# Substitutions in a minibinder against an exonuclease domain-containing protein

Target, an exonuclease domain-containing protein from Alphaproteobacteria: MNQRMWAVDVEGNGGSPPEIVELAIVEMSGLALTGRHRHWRFRPKGGITPMVSRIHGIWERDVADAPEIEDVADDVLEWLEDAPIVGHNVRVELETIGRAIPDWTPVAAYDTLRVTRRLLPGEAKHGLEYLGTALGLADAARAATGGASHSAPYDAALSAILLDHLLSPLTEAERREVLDDADILRARQGSLL

Starting minibinder: MTELERAQAALEASLRPEMEAYAAKKGMTVEEFKEEFLEPLEETYREAFGEKNMPRLRAFLKQ

Structure prediction before any mutation:
Amino acid sequence: MNQRMWAVDVEGNGGSPPEIVELAIVEMSGLALTGRHRHWRFRPKGGITPMVSRIHGIWERDVADAPEIEDVADDVLEWLEDAPIVGHNVRVELETIGRAIPDWTPVAAYDTLRVTRRLLPGEAKHGLEYLGTALGLADAARAATGGASHSAPYDAALSAILLDHLLSPLTEAERREVLDDADILRARQGSLL
Amino acid sequence: MTELERAQAALEASLRPEMEAYAAKKGMTVEEFKEEFLEPLEETYREAFGEKNMPRLRAFLKQ
């Protein structure tokens, strides 16, 4: 499969509901990274809690002069046009980006957490960075964007590399079946909406 | 409970909703979150309680 996909990750401000502080998008062609990627930092209206700042390294002062995401929504949409997204627990990205940019409608959303639960049922843990280390993928993720662990660029790249790692041994028919099961927008089609 | 233990429990309770949300985002349990992010949690406790209390508080964080 050589379809364009967007591996995505957001880092939040620690609020409820969370606001986006960092967004990374990494381009895929089929399962392969193309080398194109984009990264934004935004100023959240509600500030950033100290706990998440210590985790992802972004403090309120670091984004004091950054745009609010709504002010650059068209720029973000140009990077998300008409292709599936990929992410670990990707419902978070659907909800946070969709709240900030209501015009955005991804064609599919492949959740790598669902993929790992299906294909690695014997693993004790399914957290993204845990799997990156356990499967030997961390160096490739760091090389892809230059990002640190738990940063949006690193996590977006790692989600793509993880998907490639898990699906590459499969036949095309098996890959389709796994992706259909991982598509959280397809699961919503089964509800009475 | 000692005064330090009560204060530690109160801080954890105030942080728990945020820890739960972050852990869920990453596909991990809160217990996995605490293990993965021990250093940020220690720094949060150090800011709240001072360096002198950290040996006892580190024992709590690792349980």
């Amino acid at each position: 499969m050589n379809q364009r996909m967007w591996a995505v990750d957001v880092e939040g401000n620690g609020g409820s509901p969370p606001e986006i502080v960092e967004l990374a998008i990494v381009e895929m062609s089929g399962l392969a990274l193309t080398g194109r990627h984009r990264h934004w930092r935004f100023r959240p209206k509600g500030g950033i809690t100290p706990m998440v700042s210590r985790i992802h390294g972004i403090w309120e002062r670091d984004v004091a002069d950054a745009p609010e995401i709504e002010d650059v929504a068209d720029d973000v949409l140009e990077w998300l046009e008409d292709a599936p997204i990929v992410g670990h627990n990707v419902r978070v990205e659907l909800e946070t980006i969709g709240r900030a940019i209501p015009d955005w409608t991804p064609v599919a959303a492949y959740d790598t957490l669902r993929v790992t639960r299906r294909l690695l049922p014997g693993e004790a843990k399914h957290g993204l960075e845990y799997l990156g280390t356990a499967l030997g993928l961390a160096d490739a993720a760091r090389a892809a964007t230059g990002g640190a662990s738990h940063s949006a660029p690193y996590d977006a790249a790692l989600s793509a590399i993880l998907l490639d790692h898990l699906l590459s041994p499969l036949t095309e028919a098996e890959r389709r079946e796994v992706l259909d099961d991982a598509d959280i927008l397809r699961a919503r089609q089964g509800s009475l909406l | 409970m000692t005064e330090l233990e009560r204060a530690q429990a109160a801080l954890e309770a105030s942080l728990r909703p945020e820890m739960e949300a972050y852990a869920a985002k990453k596909g991990m349990t809160v217990e996995e979150f605490k293990e993965e992010f021990l250093e940020p949690l220690e720094e949060t406790y150090r800011e709240a309680f001072g360096e002198k209390n950290m040996p006892r508080l580190r024992a709590f964080l690792k349980q």

Every structure and outcome here is a computed prediction, with nothing measured in the lab.

## Mutant 1: A24E

Is A24E worth pursuing for binding?

Result: Not on its own; predicted binding is about unchanged. The binder's A24, in helix 1, hydrogen-bonds through its backbone to target N89. Glutamate keeps that bond and adds a salt bridge to target R91, without clear benefit. The starting sequence remains the working design, the best so far.

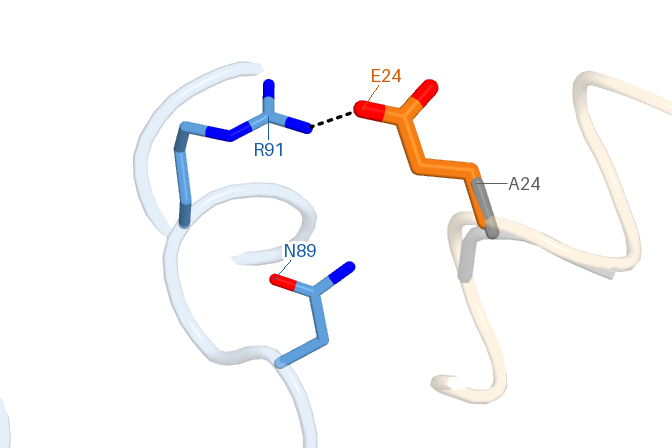
A24E beside target N89 and R91, with the old side chain gray, the new one orange and target residues blue. The close-ups each come from a single predicted structure, whose polar contacts are dashed; the text goes by what most predictions agree on, which may be fewer bonds.

## Mutant 2: E32Y

True or false: E32Y strengthens predicted binding.

Result: False; it gets much weaker, and the substitution is dropped. The binder's E32, in helix 2, rests against target K125. The mutant has no reliable placement on the target, so its contacts are unknown. A bulky, neutral ring may suit that lysine less well than an acid does.

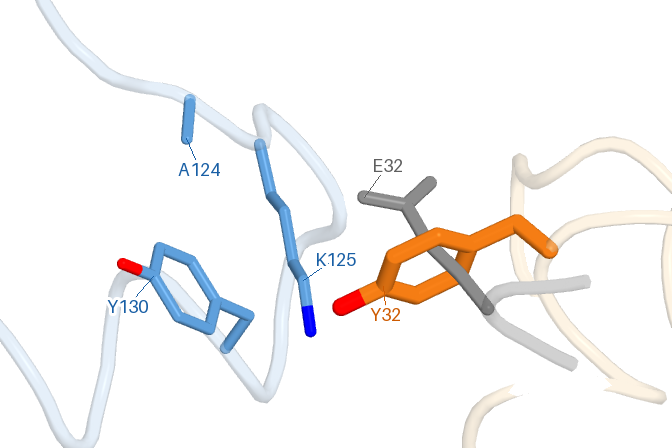
E32Y laid onto the earlier design's pose, near target A124, K125 and Y130.

## Mutant 3: L15P, M19Y, Y22W, E35D

Is this mutant predicted to bind worse than the working design?

Result: Yes, far worse, and it is set aside. In binder helix 1, L15 grazes target M51, M19 packs against it, and Y22 meets target I55. In helix 2, E35 pairs with target K125. The model cannot place the mutant confidently. Proline could disrupt the helix and larger rings could crowd the interface, but no substitution can be singled out.

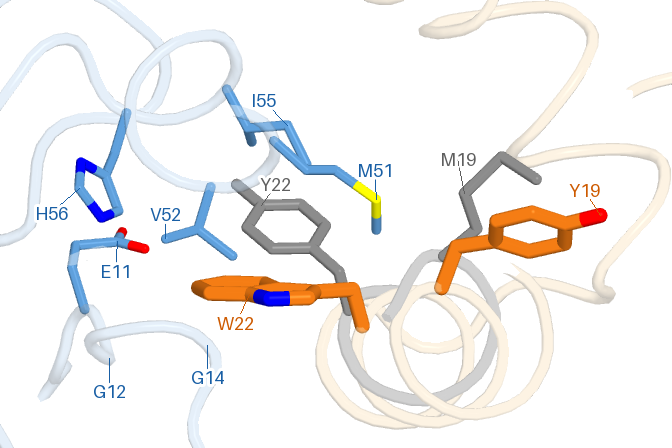
Y22W and M19Y, with target residues including E11, M51, V52 and I55.

## Mutant 4: F37K

In the model, does F37K tighten or loosen the complex?

Result: Neither, so the working design stands. The binder's F37, in helix 2, packs against target I55 and H150. Lysine keeps only the I55 contact, presumably through its hydrocarbon stem, while binder K26 gains a salt bridge to target D9. The ring appears dispensable in this design.

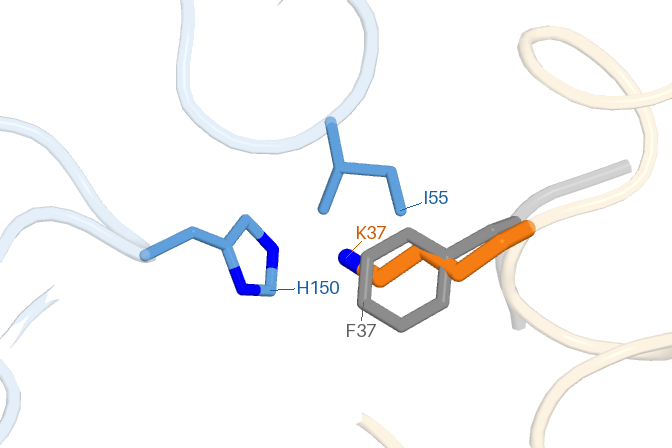
F37K beside target I55 and H150.

## Mutant 5: E18Q, A24E, P40K, E43D

Claim: this mutant and the working design are predicted to bind about equally. True or false?

Result: False; the mutant is predicted to bind better and becomes the working design. In binder helix 1, Q18 keeps the glutamate's hydrogen bond to target T49 and its packing on T49 and M51, but leaves G14 and V52. Binder E24 again pairs with target R91, and K26 gains a salt bridge to target D9. In helix 2, K40 still lies against target R54 and I55, and D43 against R54.

Replacing a proline may steady helix 2, but the credit cannot be divided. A24E alone makes little difference, which suggests the others matter.

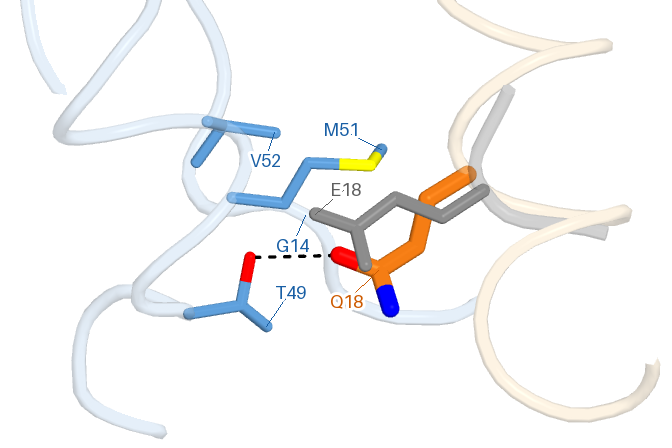
E18Q with target G14, T49, M51 and V52.

## Mutant 6: F33S

Is F33S worth pursuing for binding?

Result: No, predicted binding is far worse. The binder's F33, in helix 2, lies against target I55, and the serine mutant finds no dependable pose. A small polar side chain probably cannot cover this hydrophobic spot as the ring does. F33 stays.

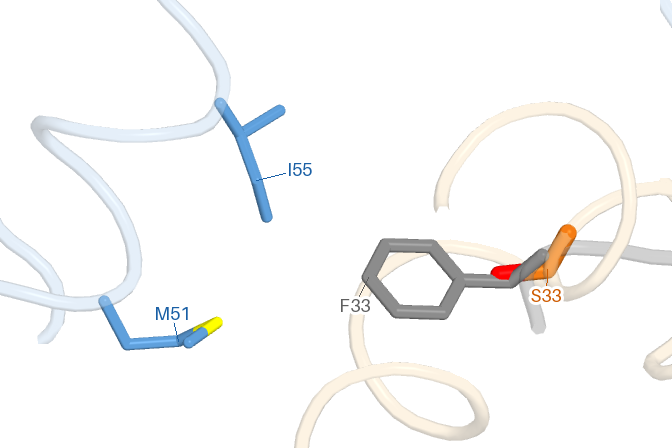
F33S near target M51 and I55.

## Mutant 7: Y22R

True or false: Y22R strengthens predicted binding.

Result: False; it weakens greatly, so Y22 is retained. Like the tyrosine, arginine at this helix 1 position packs against target I55, and it adds a salt bridge to target E11. However, binder K25 loses E11 and picks up target E93, while binder E35 loses target K125. The arginine may be competing with K25 for the same acid, so a new salt bridge need not be a net gain.

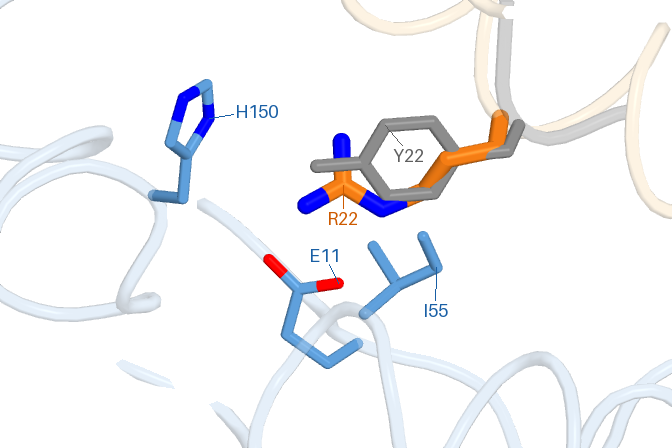
Y22R with target E11, I55 and H150.

## Mutant 8: L38K

Is L38K predicted to bind worse than the working design?

Result: No, far better, and it becomes the working design. Neither leucine nor lysine at this helix 2 position touches the target consistently. Elsewhere, binder Q18 regains target G14 and binder F33 regains target M51, while the salt bridges from binder K26 to target D9 and binder E35 to target K125 disappear. These shifts do not readily explain so large a gain; the lysine may act through the binder's own fold.

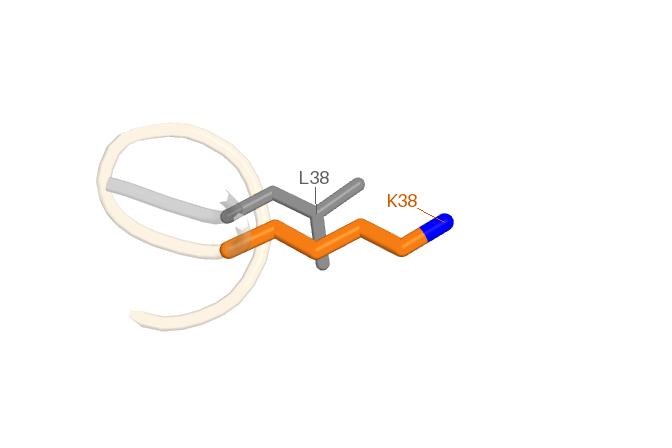
L38K, with no target residue near enough to draw.

## Mutant 9: L15F, M19I, K26E, E36V

In the model, do these substitutions tighten or loosen the complex?

Result: Neither, and none is kept. In binder helix 1, F15 packs against target M51 as leucine does, and I19 meets it more fully than methionine. The binder's K26 forms salt bridges with target E11, E129 and D155, whereas E26 puts negative charge near E11 and D155. In helix 2, V36 loses the glutamate's hydrogen bond to target H150.

Among other shifts, binder Y22 trades its hydrogen bond to target H150 for one to E11, and binder T44 settles against target P50 and M51. Gains may offset the charge repulsion, or K26's salt bridges may be worth little.

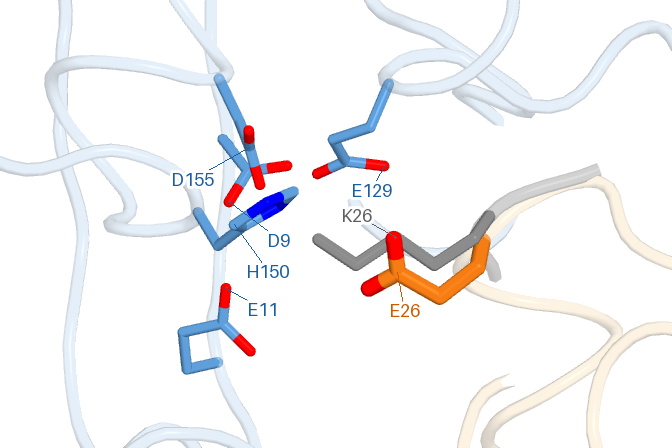
K26E among target D9, E11, E129, H150 and D155.

## Mutant 10: P17R, K26Q

Claim: this mutant and the working design are predicted to bind about equally. True or false?

Result: False; predicted binding improves, and both helix 1 substitutions enter the working design. The binder's P17 has no lasting target contact, and R17 only brushes target S16. Binder Q26 gives up the lysine's salt bridges but keeps the backbone hydrogen bond to target L128 and hydrogen-bonds to D155.

Binder K25 now also pairs with target D155, and binder E24 and K40 gain packing on target V92 and M51, respectively. A few contacts lapse, including binder E36's bond to target H150. Removing proline may help the helix, or glutamine may leave K25 freer to engage the acids; the two substitutions are not tested separately.

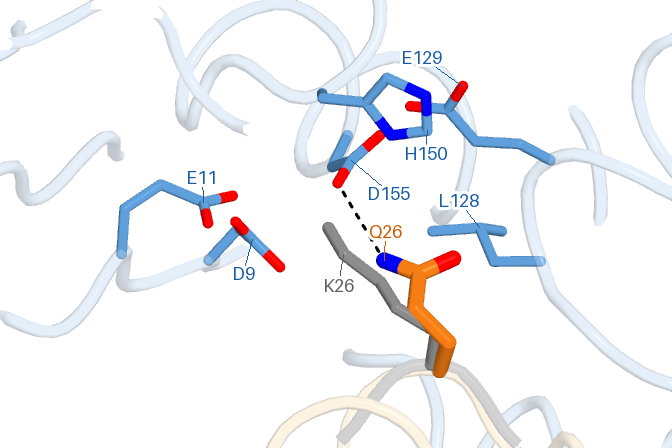
K26Q with target residues including E11, L128, E129 and D155.

## Mutant 11: R58Y

Is R58Y worth pursuing for binding?

Result: Not for binding, which is predicted to stay about the same. Position 58, in binder helix 3, makes no steady target contact with either side chain, which fits the outcome. Binder K25 adds packing against target E11, but the working design stands.

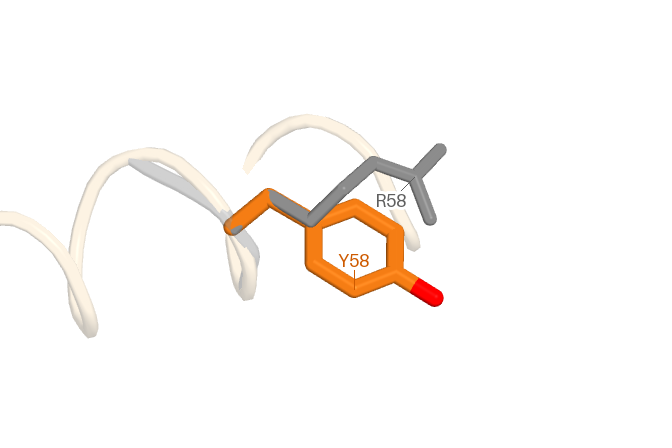
R58Y, with no target residue within drawing range.

## Mutant 12: Q18G, F37Y, L41F, E47K

True or false: these substitutions strengthen predicted binding.

Result: False; it falls sharply, no trustworthy pose emerges, and all are discarded. In the working design, Q18 in helix 1 touches target G14 and hydrogen-bonds to T49. In binder helix 2, F37 packs against target I55 and H150, L41 meets target M51, and E47 pairs with target R54. Glycine removes a bonding side chain and lysine could repel R54, but either new ring might also contribute.

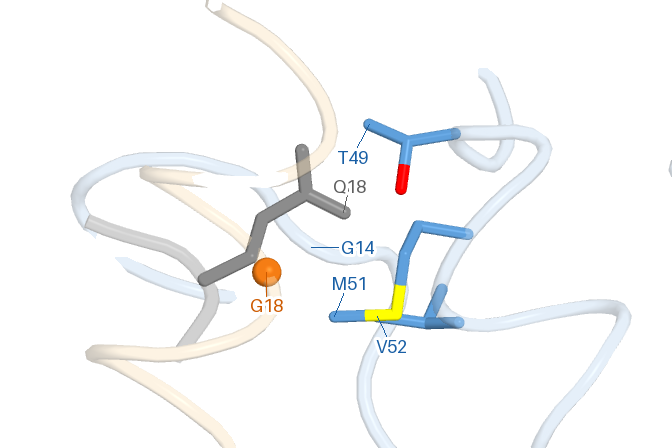
Q18G near target G14, T49, M51 and V52.

## Mutant 13: K25Y

Is K25Y predicted to bind worse than the working design?

Result: Yes, much worse, so K25 stays. This binder lysine, in helix 1, forms salt bridges with target D9, E11 and D155, hydrogen-bonds to the backbone of V10 and packs against V92. Tyrosine merely packs against target P18 and V92. Its binder neighbours suffer too: E24 loses target V92, Q26 loses target D155, and G27 loses its backbone bond to target G127. The lysine's charge appears to anchor this whole stretch in an acidic pocket.

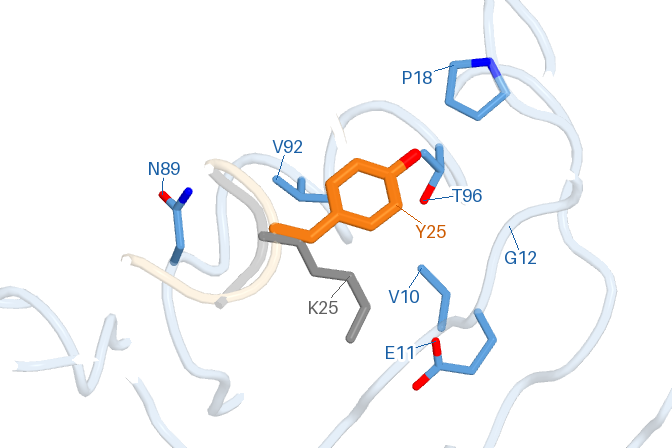
K25Y with target residues including V10, E11, P18 and V92.

## Mutant 14: L15I, F37M

In the model, do L15I and F37M tighten or loosen the complex?

Result: They loosen it and are not kept. Binder I15, in helix 1, retains the contact with target M51, and binder M37, in helix 2, retains target I55 and H150. Binder Q18 gains target M51, but binder K40 loses it, and binder E24 loses target V92. The new shapes may fit less snugly, though the contacts do not show which is responsible.

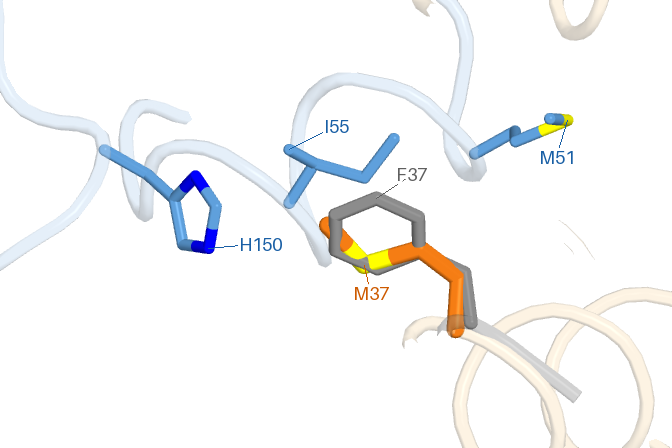
F37M beside target M51, I55 and H150.

## Mutant 15: Q26H, L41R, D43W, T44W

Claim: this mutant and the working design are predicted to bind about equally. True or false?

Result: False; the mutant is predicted to bind far worse, has no convincing pose, and is dropped. The binder's Q26, in helix 1, bonds to target L128 and D155. In binder helix 2, L41 and T44 pack against target M51, D43 lies against target R54, and T44 hydrogen-bonds to R54. Tryptophans may crowd this face, and arginine may suit M51 poorly, but the causes cannot be separated.

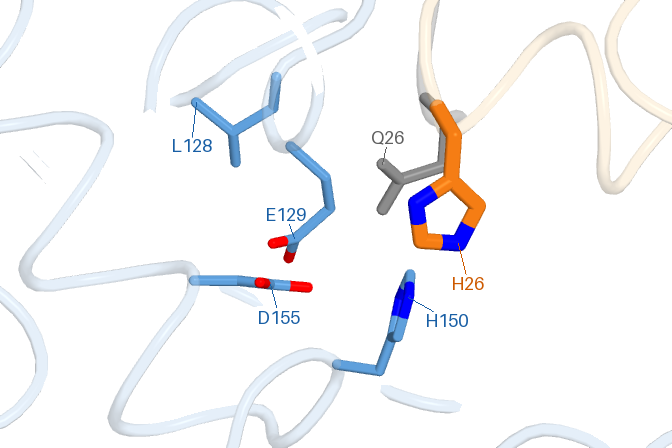
Q26H near target L128, E129, H150 and D155.

## Mutant 16: F37R

Is F37R worth pursuing for binding?

Result: No, it is predicted to bind far worse, and F37 remains. Arginine at this helix 2 position abandons target I55 and H150 for a salt bridge with target E129. Binder K40 also loses target M51, while binder Q18 gains it. Lysine, tolerated here in the starting design, keeps the I55 contact, so lost packing is a likelier cause than positive charge itself.

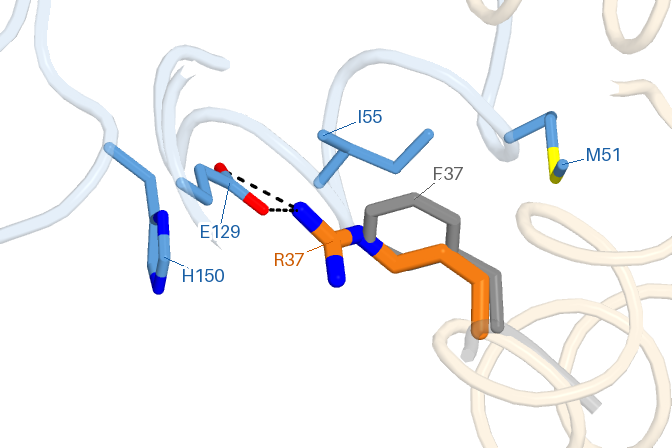
F37R with target M51, I55, E129 and H150.

## Mutant 17: K25Y, L41A

True or false: this pair strengthens predicted binding.

Result: False; it drops steeply, and the working design stands. In binder helix 1, Y25 only skims target H88, N89 and V92, with none of the lysine's salt bridges. In helix 2, A41 still touches target M51. Binder E24, Q26 and G27 lose the same contacts as with K25Y alone, while Q18 gains target M51 and Y22 bonds to target E11. K25Y is enough for a large loss, so L41A's own effect is unclear.

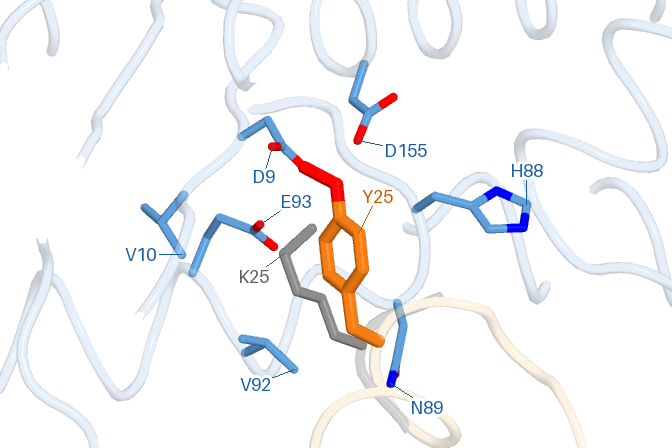
K25Y with target residues including D9, H88, N89, V92 and D155.

## The final design

The best design overall is mutant 10, which carries P17R, E18Q, A24E, K26Q, L38K, P40K and E43D. It has a confidently modelled interface and is predicted to bind far better than the start.

Final sequence: MTELERAQAALEASLRRQMEAYAEKQGMTVEEFKEEFKEKLEDTYREAFGEKNMPRLRAFLKQ

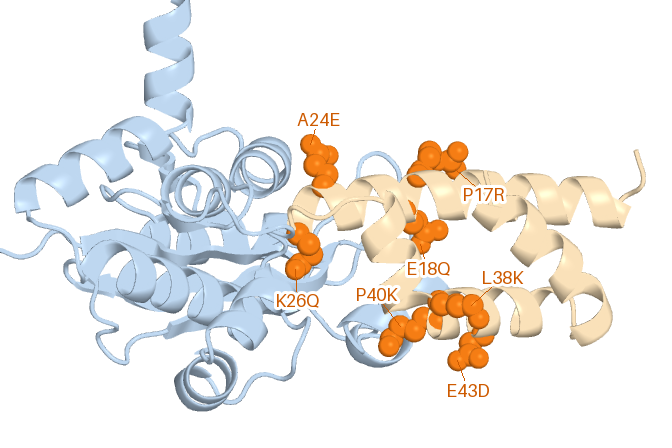
The whole final complex, with the target pale blue, the binder pale orange and side chains that differ from the start as orange spheres.

## What this target wants from a binder

The predictions favor lysine at binder position 25, reaching the acidic pocket of target D9, E11 and D155. Around it, the backbone of binder residues 24, 26 and 27 bonds to target N89, L128 and G127. Position 26 needs no positive charge, and glutamine serves well.

They also favor covering target M51 and I55 with hydrophobic groups, especially the rings of binder Y22 and F33, supported by L15, F37 and L41. Position 37 seems to need its contact with I55, though not always a ring. At the edges, the best design sets binder E32 against target K125, binder D43, T44 and E47 around target R54, and binder Q18 against target T49. Binder K38 is strongly favored despite making no steady contact, and both improving combinations remove a helix proline.

The predictions disfavor tyrosine at binder positions 25 and 32, serine at 33, and arginine at 22 or 37, where a new salt bridge comes at the expense of existing contacts.